Scientist: A lone tyrosine sits among many lysines at this site on our target, bacterial ribonuclease HII.

The target sequence is MPDTRANFPADMLVFENQAMLGGYKIIAGVDEAGRGPLAGPVVSAAVVLPENFDIPGINDSKKLSEKKRAALFPVIQSQAIAFGIGIADHGEIDRINILQASLLSMKRAVDDLGLIPDYLLIDGKFTIDSNIDQRPVIKGDTLSLSIAAASILAKVTRDRIMTDLDLQYPEYEFKRHKGYPTKAHKQAILTHGPCPIHRKSFKGVKDI

The starting minibinder is DRELREAMKKLRKLLEDKHDYDLGDDMMDDVAEFIRKYADDPEDEDDAEYIMSWYFADDVINDDEVADAFYEFYKAVLNQ

This is the structural model for those sequences.
């Protein structure tokens, strides 16, 4: 059978189900977007899903097209029990480094939920500065439905921010590359210098 | 180390030729430093894919040729 068939909730609910069997009731999935770019913020999302959440095609967010992610964004927002967005801007990234800024944005996303989860499923290998019990999940956006939903929210939110920044600083083409170190982006930095939202602590920016 | 330099050159060439990236030696050294600090198992391909996702956009990480080259780079860094 083709691998593109939508996985049903049981395939992507193993971590949520394990947490529920362990006695947890309000489980948030957490993910971030934008650690690699030379400019702009890192953005995280936290999502609490209802027990009966079923949106076909909400899986590995990296394999979804930009158009498909944008279409899923309002559906996740309307059907989630809660969601939160957390942002760490370029200045914070420069001050505390990208790893700590990412973890801070995740904490801010959890704090933005409007309720207090009792368990966190966090994409990756790091935990955040919180008393809430938490489990890092490597490639969690492919394994956990709540992390996959968070990944979509974070990525769409960040892409919109970068599109808005393209309007303010059109010479860098942020709409096209979202701040990643493409030849066009590096050349624009060489030609115009860095703009106010460039991450001045990053190599590829600070050495120009 | 010759093995690390060869893996790095291969990865950079794929990124430049297929995806229009320009990382330079200095940014590649940052990736290697992150791997040395936060990874410990050269056989953990899932960790390699996670770390790759830190640095590259989705169309790049979905390129199997780049992913294989990144995993070879990841292993070369950890086998130093």
């Amino acid at each position: 059978m083709p691998d593109t068939r939508a996985n049903f909730p049981a395939d992507m609910l193993v971590f949520e189900n394990q947490a529920m069997l362990g006695g947890y009731k309000i489980i948030a999935g957490v993910d971030e977007a934008g650690r690699g770019p030379l400019a702009g913020p890192v953005v995280s999302a936290a999502v609490v899903l209802p027990e009966n959440f079923d949106i076909p095609g909400i899986n590995d967010s990296k394999k979804l097209s930009e158009k498909k992610r944008a279409a899923l964004f309002p559906v996740i927002q309307s059907q989630a029990i809660a969601f939160g967005i957390g942002i760490a801007d370029h200045g914070e990234i420069d001050r505390i480094n990208i790893l700590q800024a990412s973890l801070l944005s995740m904490k801010r996303a959890v704090d933005d939920l409007g309720l207090i989860p009792d368990y966190l499923l966090i994409d990756g290998k790091f935990t955040i500065d919180s008393n809430i019990d938490q489990r890092p999940v490597i490639k969690g956006d492919t394994l956990s439905l709540s992390i996959a939903a968070a990944s979509i929210l974070a990525k769409v939110t960040r892409d919109r921010i970068m599109t808005d920044l393209d309007l303010q600083y059109p010479e860098y083409e942020f709409k096209r590359h979202k701040g990643y170190p493409t030849k066009a982006h590096k050349q624009a930095i060489l030609t115009h210098g860095p703009c106010p939202i460039h991450r001045k602590s990053f190599k590829g920016v600070k050495d120009i | 180390d010759r093995e690390l330099r060869e893996a790095m050159k291969k990865l950079r060439k794929l990124l430049e030729d297929k995806h229009d990236y320009d990382l330079g030696d200095d940014m590649m050294d940052d990736v290697a430093e992150f791997i040395r600090k936060y990874a410990d198992d050269p056989e953990d391909e899932d960790d390699a894919e996670y770390i790759m996702s830190w640095y590259f956009a989705d169309d790049v990480i979905n390129d199997d040729e780049v992913a294989d080259a990144f995993y070879e780079f990841y292993k070369a860094v950890l086998n130093q």

How do they meet?

Colleague: Every structure and outcome here is computed, not measured. Binder residues 20–23 form a loop along target Tyr180, Pro181 and Lys183. Binder helix 2 reaches target Phe126 and Lys203, while helices 3 and 4 bring acidic side chains to basic ones.

Scientist: What does Trp54→Lys + Tyr55→Gln do in binder helix 3? The tryptophan rests against target Arg35, Ile98 and Leu99, while the tyrosine grazes Gly36 and Tyr180.

Colleague: This mutant comes out ahead in the prediction and becomes the incumbent, the design that further mutations build on. Lys54 keeps a backbone hydrogen bond to target Gly36 and adds salt bridges to Asp31, Glu32 and Asp123. Complementing that acidic cluster probably helps, though neither mutation is isolated.

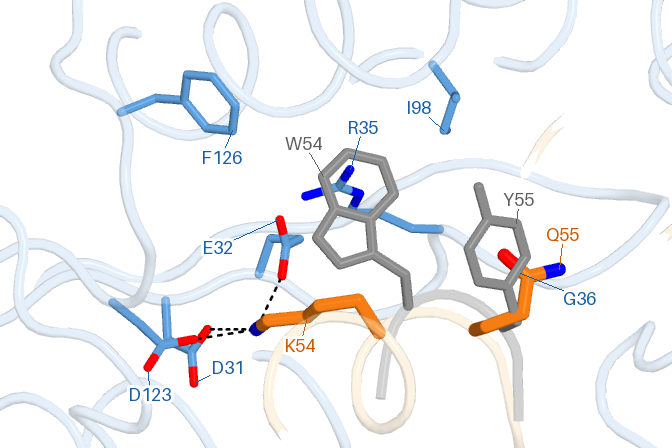
Trp54→Lys + Tyr55→Gln, with old side chains gray, new ones orange, and target residues including Asp31, Glu32 and Asp123 blue. In every panel, a dashed line is a polar contact in that particular model; a bond that most other predictions lack is treated as absent in the text.

Scientist: And neighboring Ser53→Trp? The serine only brushes target Lys62.

Colleague: Binding is far less likely, by the model. No reliable complex emerges, perhaps because the bulky rings lack room.

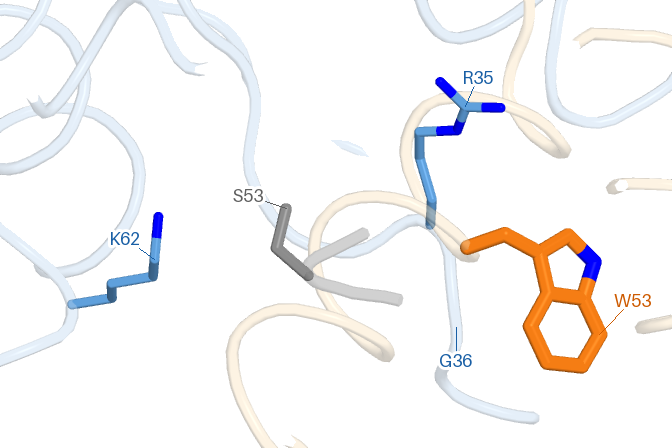
Ser53→Trp overlaid on the incumbent's pose, with target Arg35, Gly36 and Lys62.

Scientist: What about Tyr21→Lys + Asp26→His in the loop? The tyrosine lies against target Tyr180 and Pro181, and the aspartate sits near like-charged Asp207.

Colleague: The pair falls far behind in the prediction, with no dependable placement. Losing the aromatic packing may outweigh any relief from repulsion.

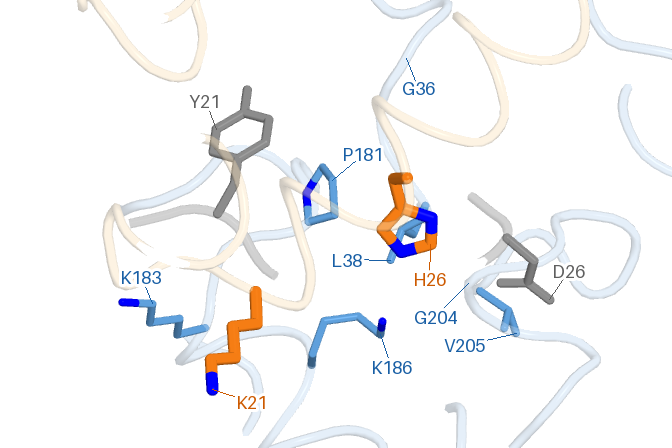
Tyr21→Lys + Asp26→His overlaid on the incumbent's pose, with target Pro181, Lys183 and Gly204.

Scientist: How does Ser53→Gln fare, at that light contact with target Lys62?

Colleague: It comes out about level, so serine stays. Glutamine skims target Lys139, and binder Asp58 loses its packing against target Lys62. A flexible side chain seems tolerated but adds little.

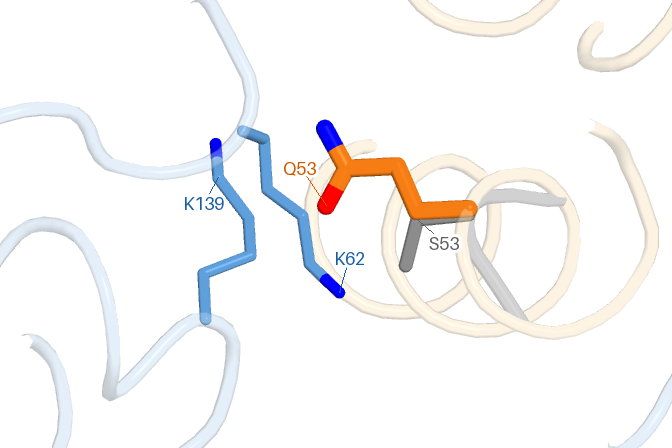
Ser53→Gln with target Lys62 and Lys139.

Scientist: And Ser53→Pro, at the same spot beside target Lys62?

Colleague: The model makes it much less likely to bind and finds no convincing arrangement. Proline lacks the backbone hydrogen that helices use for bonding, so it may distort helix 3.

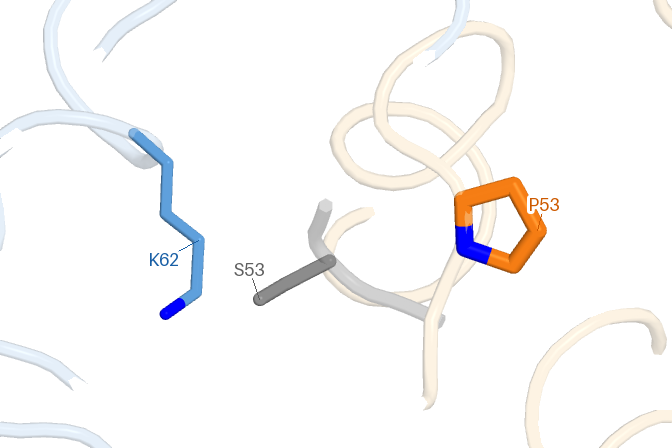
Ser53→Pro overlaid on the incumbent's pose, with target Lys62.

Scientist: In helix 2, Asp30 forms a salt bridge with target Lys203. What does Asp30→Arg do?

Colleague: It comes out behind in the prediction. Arginine lies against target Phe202 instead, and binder Leu23 leaves target Pro181. Reversing the charge beside a lysine is the likely cost.

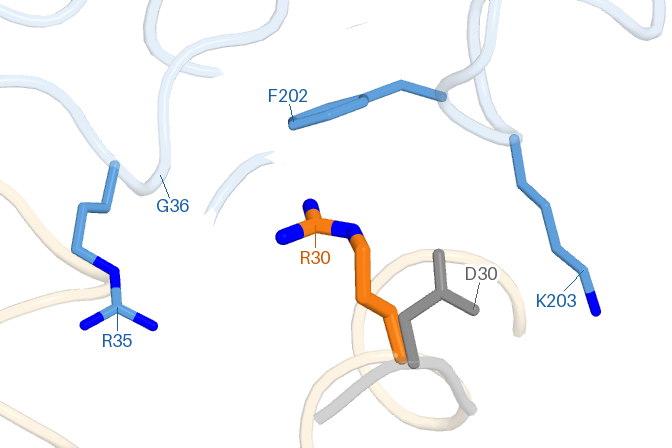
Asp30→Arg with target Phe202 and Lys203.

Scientist: In helix 3, Asp47 forms a salt bridge with target Lys125. What about Asp47→Tyr?

Colleague: This mutant is more likely to bind, by the model, and becomes the incumbent. Tyrosine nestles against target Lys125 and Ile138, while binder Lys54 gains a hydrogen bond to target Glu32's backbone. Covering nonpolar surface plausibly repays the lost salt bridge.

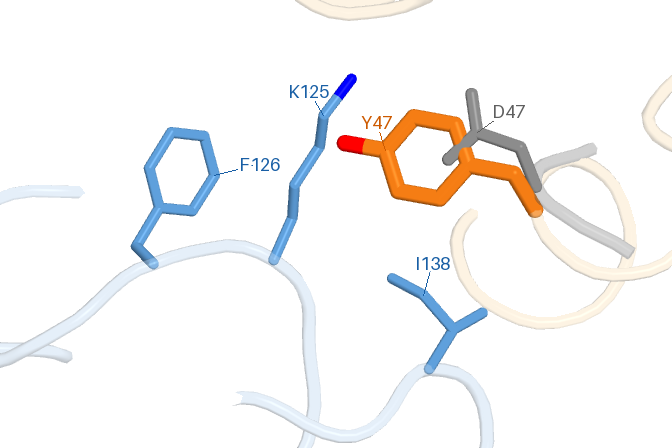
Asp47→Tyr with target Lys125, Phe126 and Ile138.

Scientist: And Gly24→Asp + Ala39→Gly, both in loops? The glycine has no lasting target contact, and the alanine just reaches target Lys125.

Colleague: The prediction puts them behind. Both new residues make only glancing contact, and binder Asp29 loses its salt bridge to target Lys203. Altered loop flexibility might matter, but the contacts leave the cause unclear.

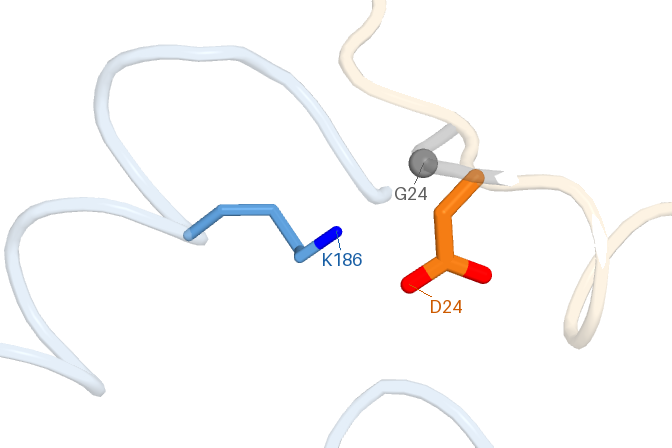
Gly24→Asp with target Lys186.

Scientist: What of Tyr47→Met + Ser53→Tyr? The existing tyrosine covers target Lys125 and Ile138, and the serine now brushes Lys63.

Colleague: That mutant comes out far behind in the prediction. Met47 retains only target Ile138, Tyr53 meets target Lys62, and binder Met27 leaves target Lys203 and Gly204. Reduced packing at 47 or another ring at 53 could be responsible.

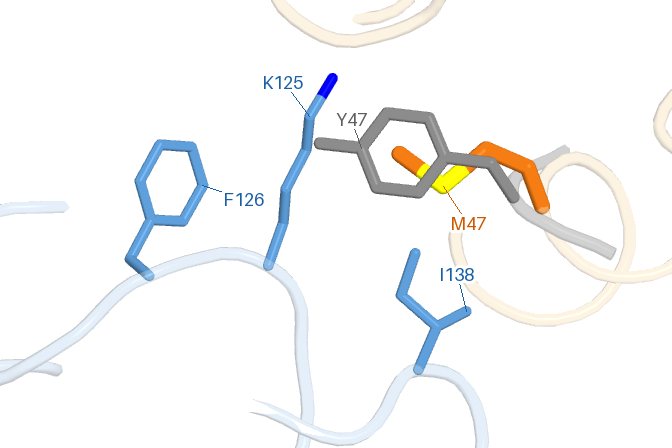
Tyr47→Met with target Lys125, Phe126 and Ile138.

Scientist: And Gly24→Asp alone, where glycine has no steady partner?

Colleague: It is about as likely to bind, by the model, and is not kept. Aspartate finds no partner either. This implicates Ala39→Gly in the earlier pair, alone or in combination. Binder Asp29's salt bridge disappears here too, so it seems dispensable.

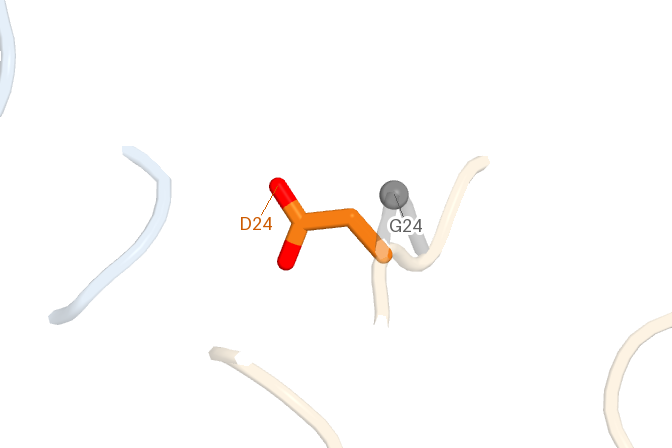
Gly24→Asp, with no target residue near enough to draw.

Scientist: How about Lys54→Arg + Phe56→Trp? The lysine pairs with target Asp31, Glu32 and Asp123, while the loop phenylalanine grazes Tyr180.

Colleague: By the model, binding becomes far less likely, and no trustworthy pose appears. Arginine keeps the charge, but its broader tip may fit poorly, or the tryptophan may crowd the loop.

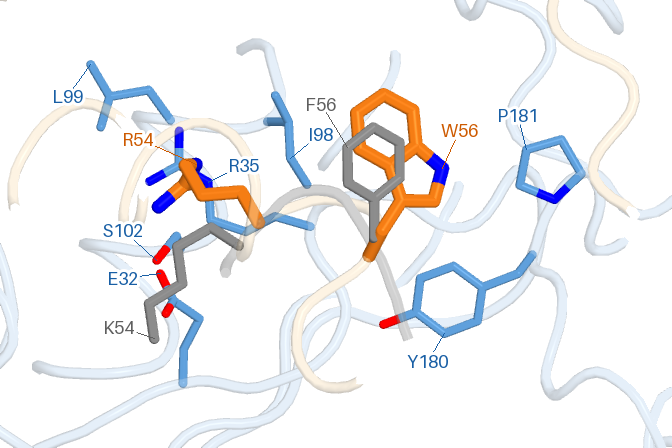
Lys54→Arg + Phe56→Trp overlaid on the incumbent's pose, with target Glu32, Arg35 and Tyr180.

Scientist: And Lys54→Phe + Ile61→Ser? That changes the same lysine at the acidic cluster, plus a helix 4 isoleucine resting on target Lys63.

Colleague: These land far behind in the prediction, without a reliable complex. Phenylalanine cannot form salt bridges and serine offers little packing, so either could contribute.

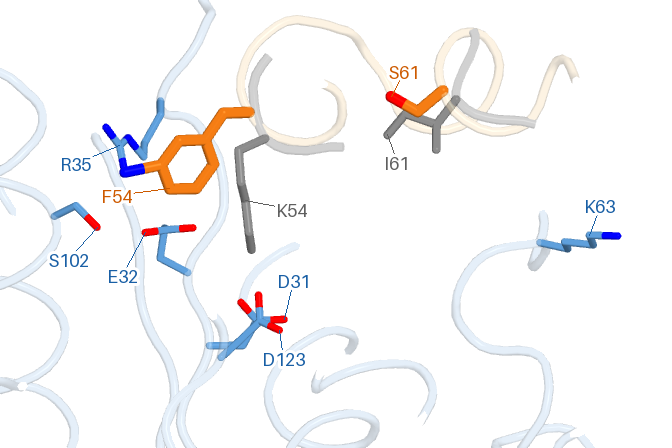
Lys54→Phe + Ile61→Ser with target Asp31, Glu32, Lys63 and Asp123.

Scientist: What happens with Asp22→Gln + Ala57→Val, in the loops? The aspartate makes backbone hydrogen bonds with target Pro181 and Lys186, and the alanine sits against Tyr180.

Colleague: The mutant is much less likely to bind, by the model, and its placement is uncertain. It may miss the negative charge near target Lys183 and Lys186, or branched valine may be too large.

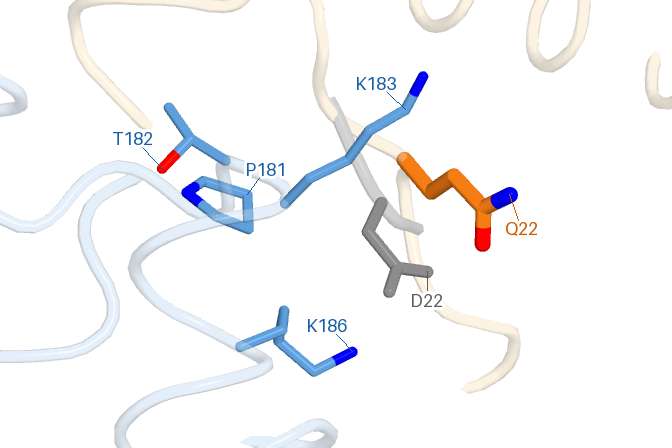
Asp22→Gln overlaid on the incumbent's pose, with target Pro181, Lys183 and Lys186.

Scientist: And Asp20→Glu + Phe56→Val? This loop aspartate holds target Lys183 through packing, a salt bridge and a backbone hydrogen bond. The phenylalanine skims target Tyr180.

Colleague: They come out behind in the prediction. Glu20 keeps only the backbone bond, Val56 still skims target Tyr180, and binder Phe34 leaves target Phe126. The longer acid may misplace its charge, though valine could share the blame.

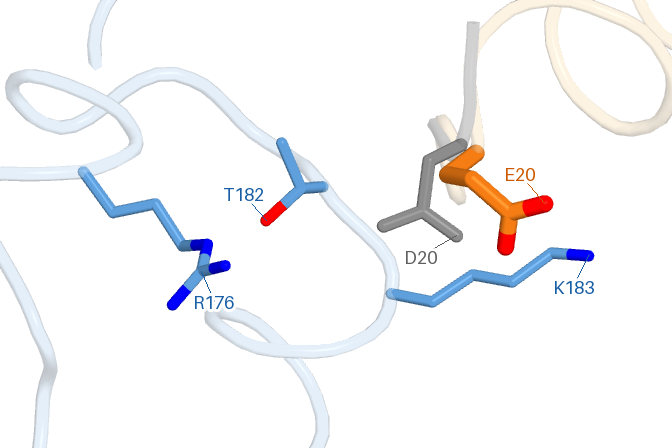
Asp20→Glu with target Arg176, Thr182 and Lys183.

Scientist: Loop residue Asp40 forms a salt bridge with target Lys125. What does Asp40→Gln do?

Colleague: The prediction places it far behind, with no credible pose. The charge probably matters, perhaps especially since binder position 47 no longer offers that lysine an acid.

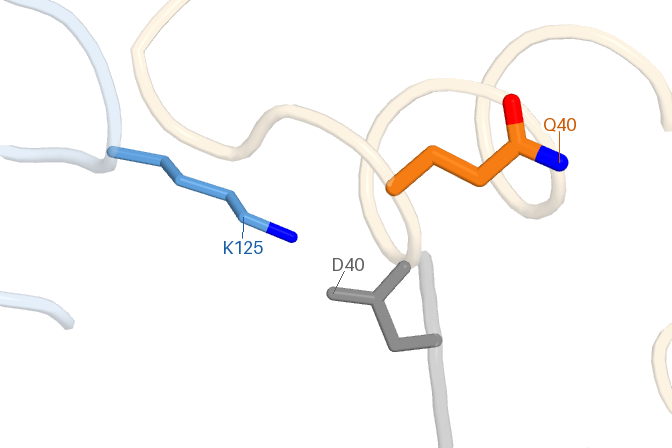
Asp40→Gln overlaid on the incumbent's pose, with target Lys125.

Scientist: And Asp29→Asn + Tyr38→Leu in helix 2? The aspartate pairs with target Lys203, while the tyrosine lies against Leu99 and Phe126 and hydrogen-bonds to Lys125.

Colleague: Binding is far less likely, by the model, and no settled complex appears. Since Asp29's bridge seems dispensable, losing the aromatic ring is the likelier cause, although it is not isolated.

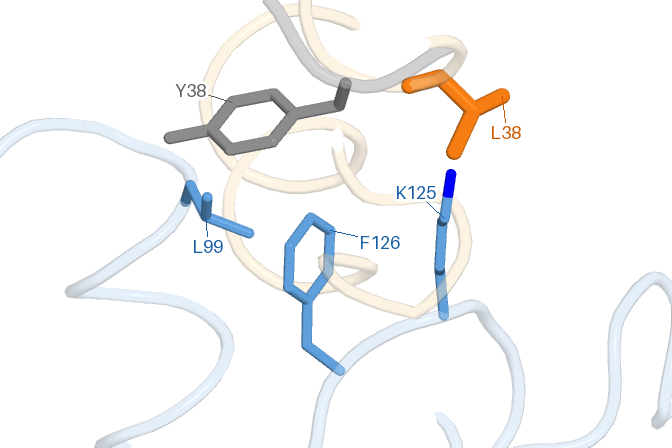
Tyr38→Leu overlaid on the incumbent's pose, with target Leu99, Lys125 and Phe126.

Scientist: Which design leads overall?

Colleague: The one carrying Asp47→Tyr + Trp54→Lys + Tyr55→Gln. It comes out ahead of the start in the prediction, with a confidently modelled interface.

Its sequence is DRELREAMKKLRKLLEDKHDYDLGDDMMDDVAEFIRKYADDPEDEDYAEYIMSKQFADDVINDDEVADAFYEFYKAVLNQ

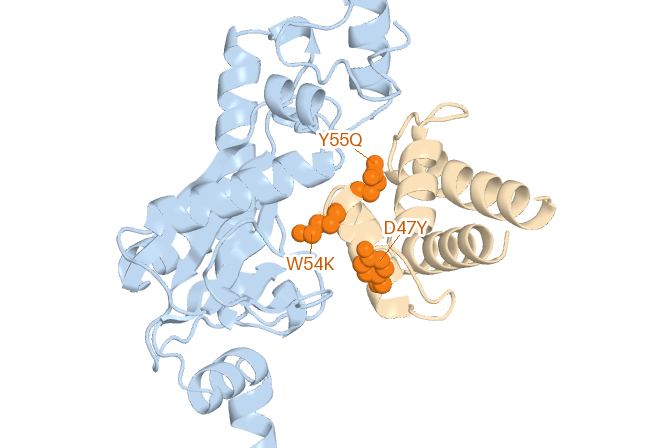
The final complex, with the target pale blue, the binder pale orange, and side chains that differ from the start as orange spheres.

Scientist: So what does this target want from a binder?

Colleague: The predictions favor a lysine at binder position 54, introduced alongside Gln55, reaching target Asp31, Glu32 and Asp123. Around it, they favor acids facing target lysines, most clearly at binder positions 30 and 40, and possibly at 20 and 22. Tyrosine suits position 47, against target Lys125 and Ile138. Binder Tyr21 and Tyr38 also appear to supply useful packing, though that evidence comes from paired mutations.

They disfavor reversing the charge at 30, neutralizing 40, and putting proline or a bulky ring at 53, where serine or glutamine fits. More tentatively, they argue against glycine at 39 and against replacing Lys54, even with arginine.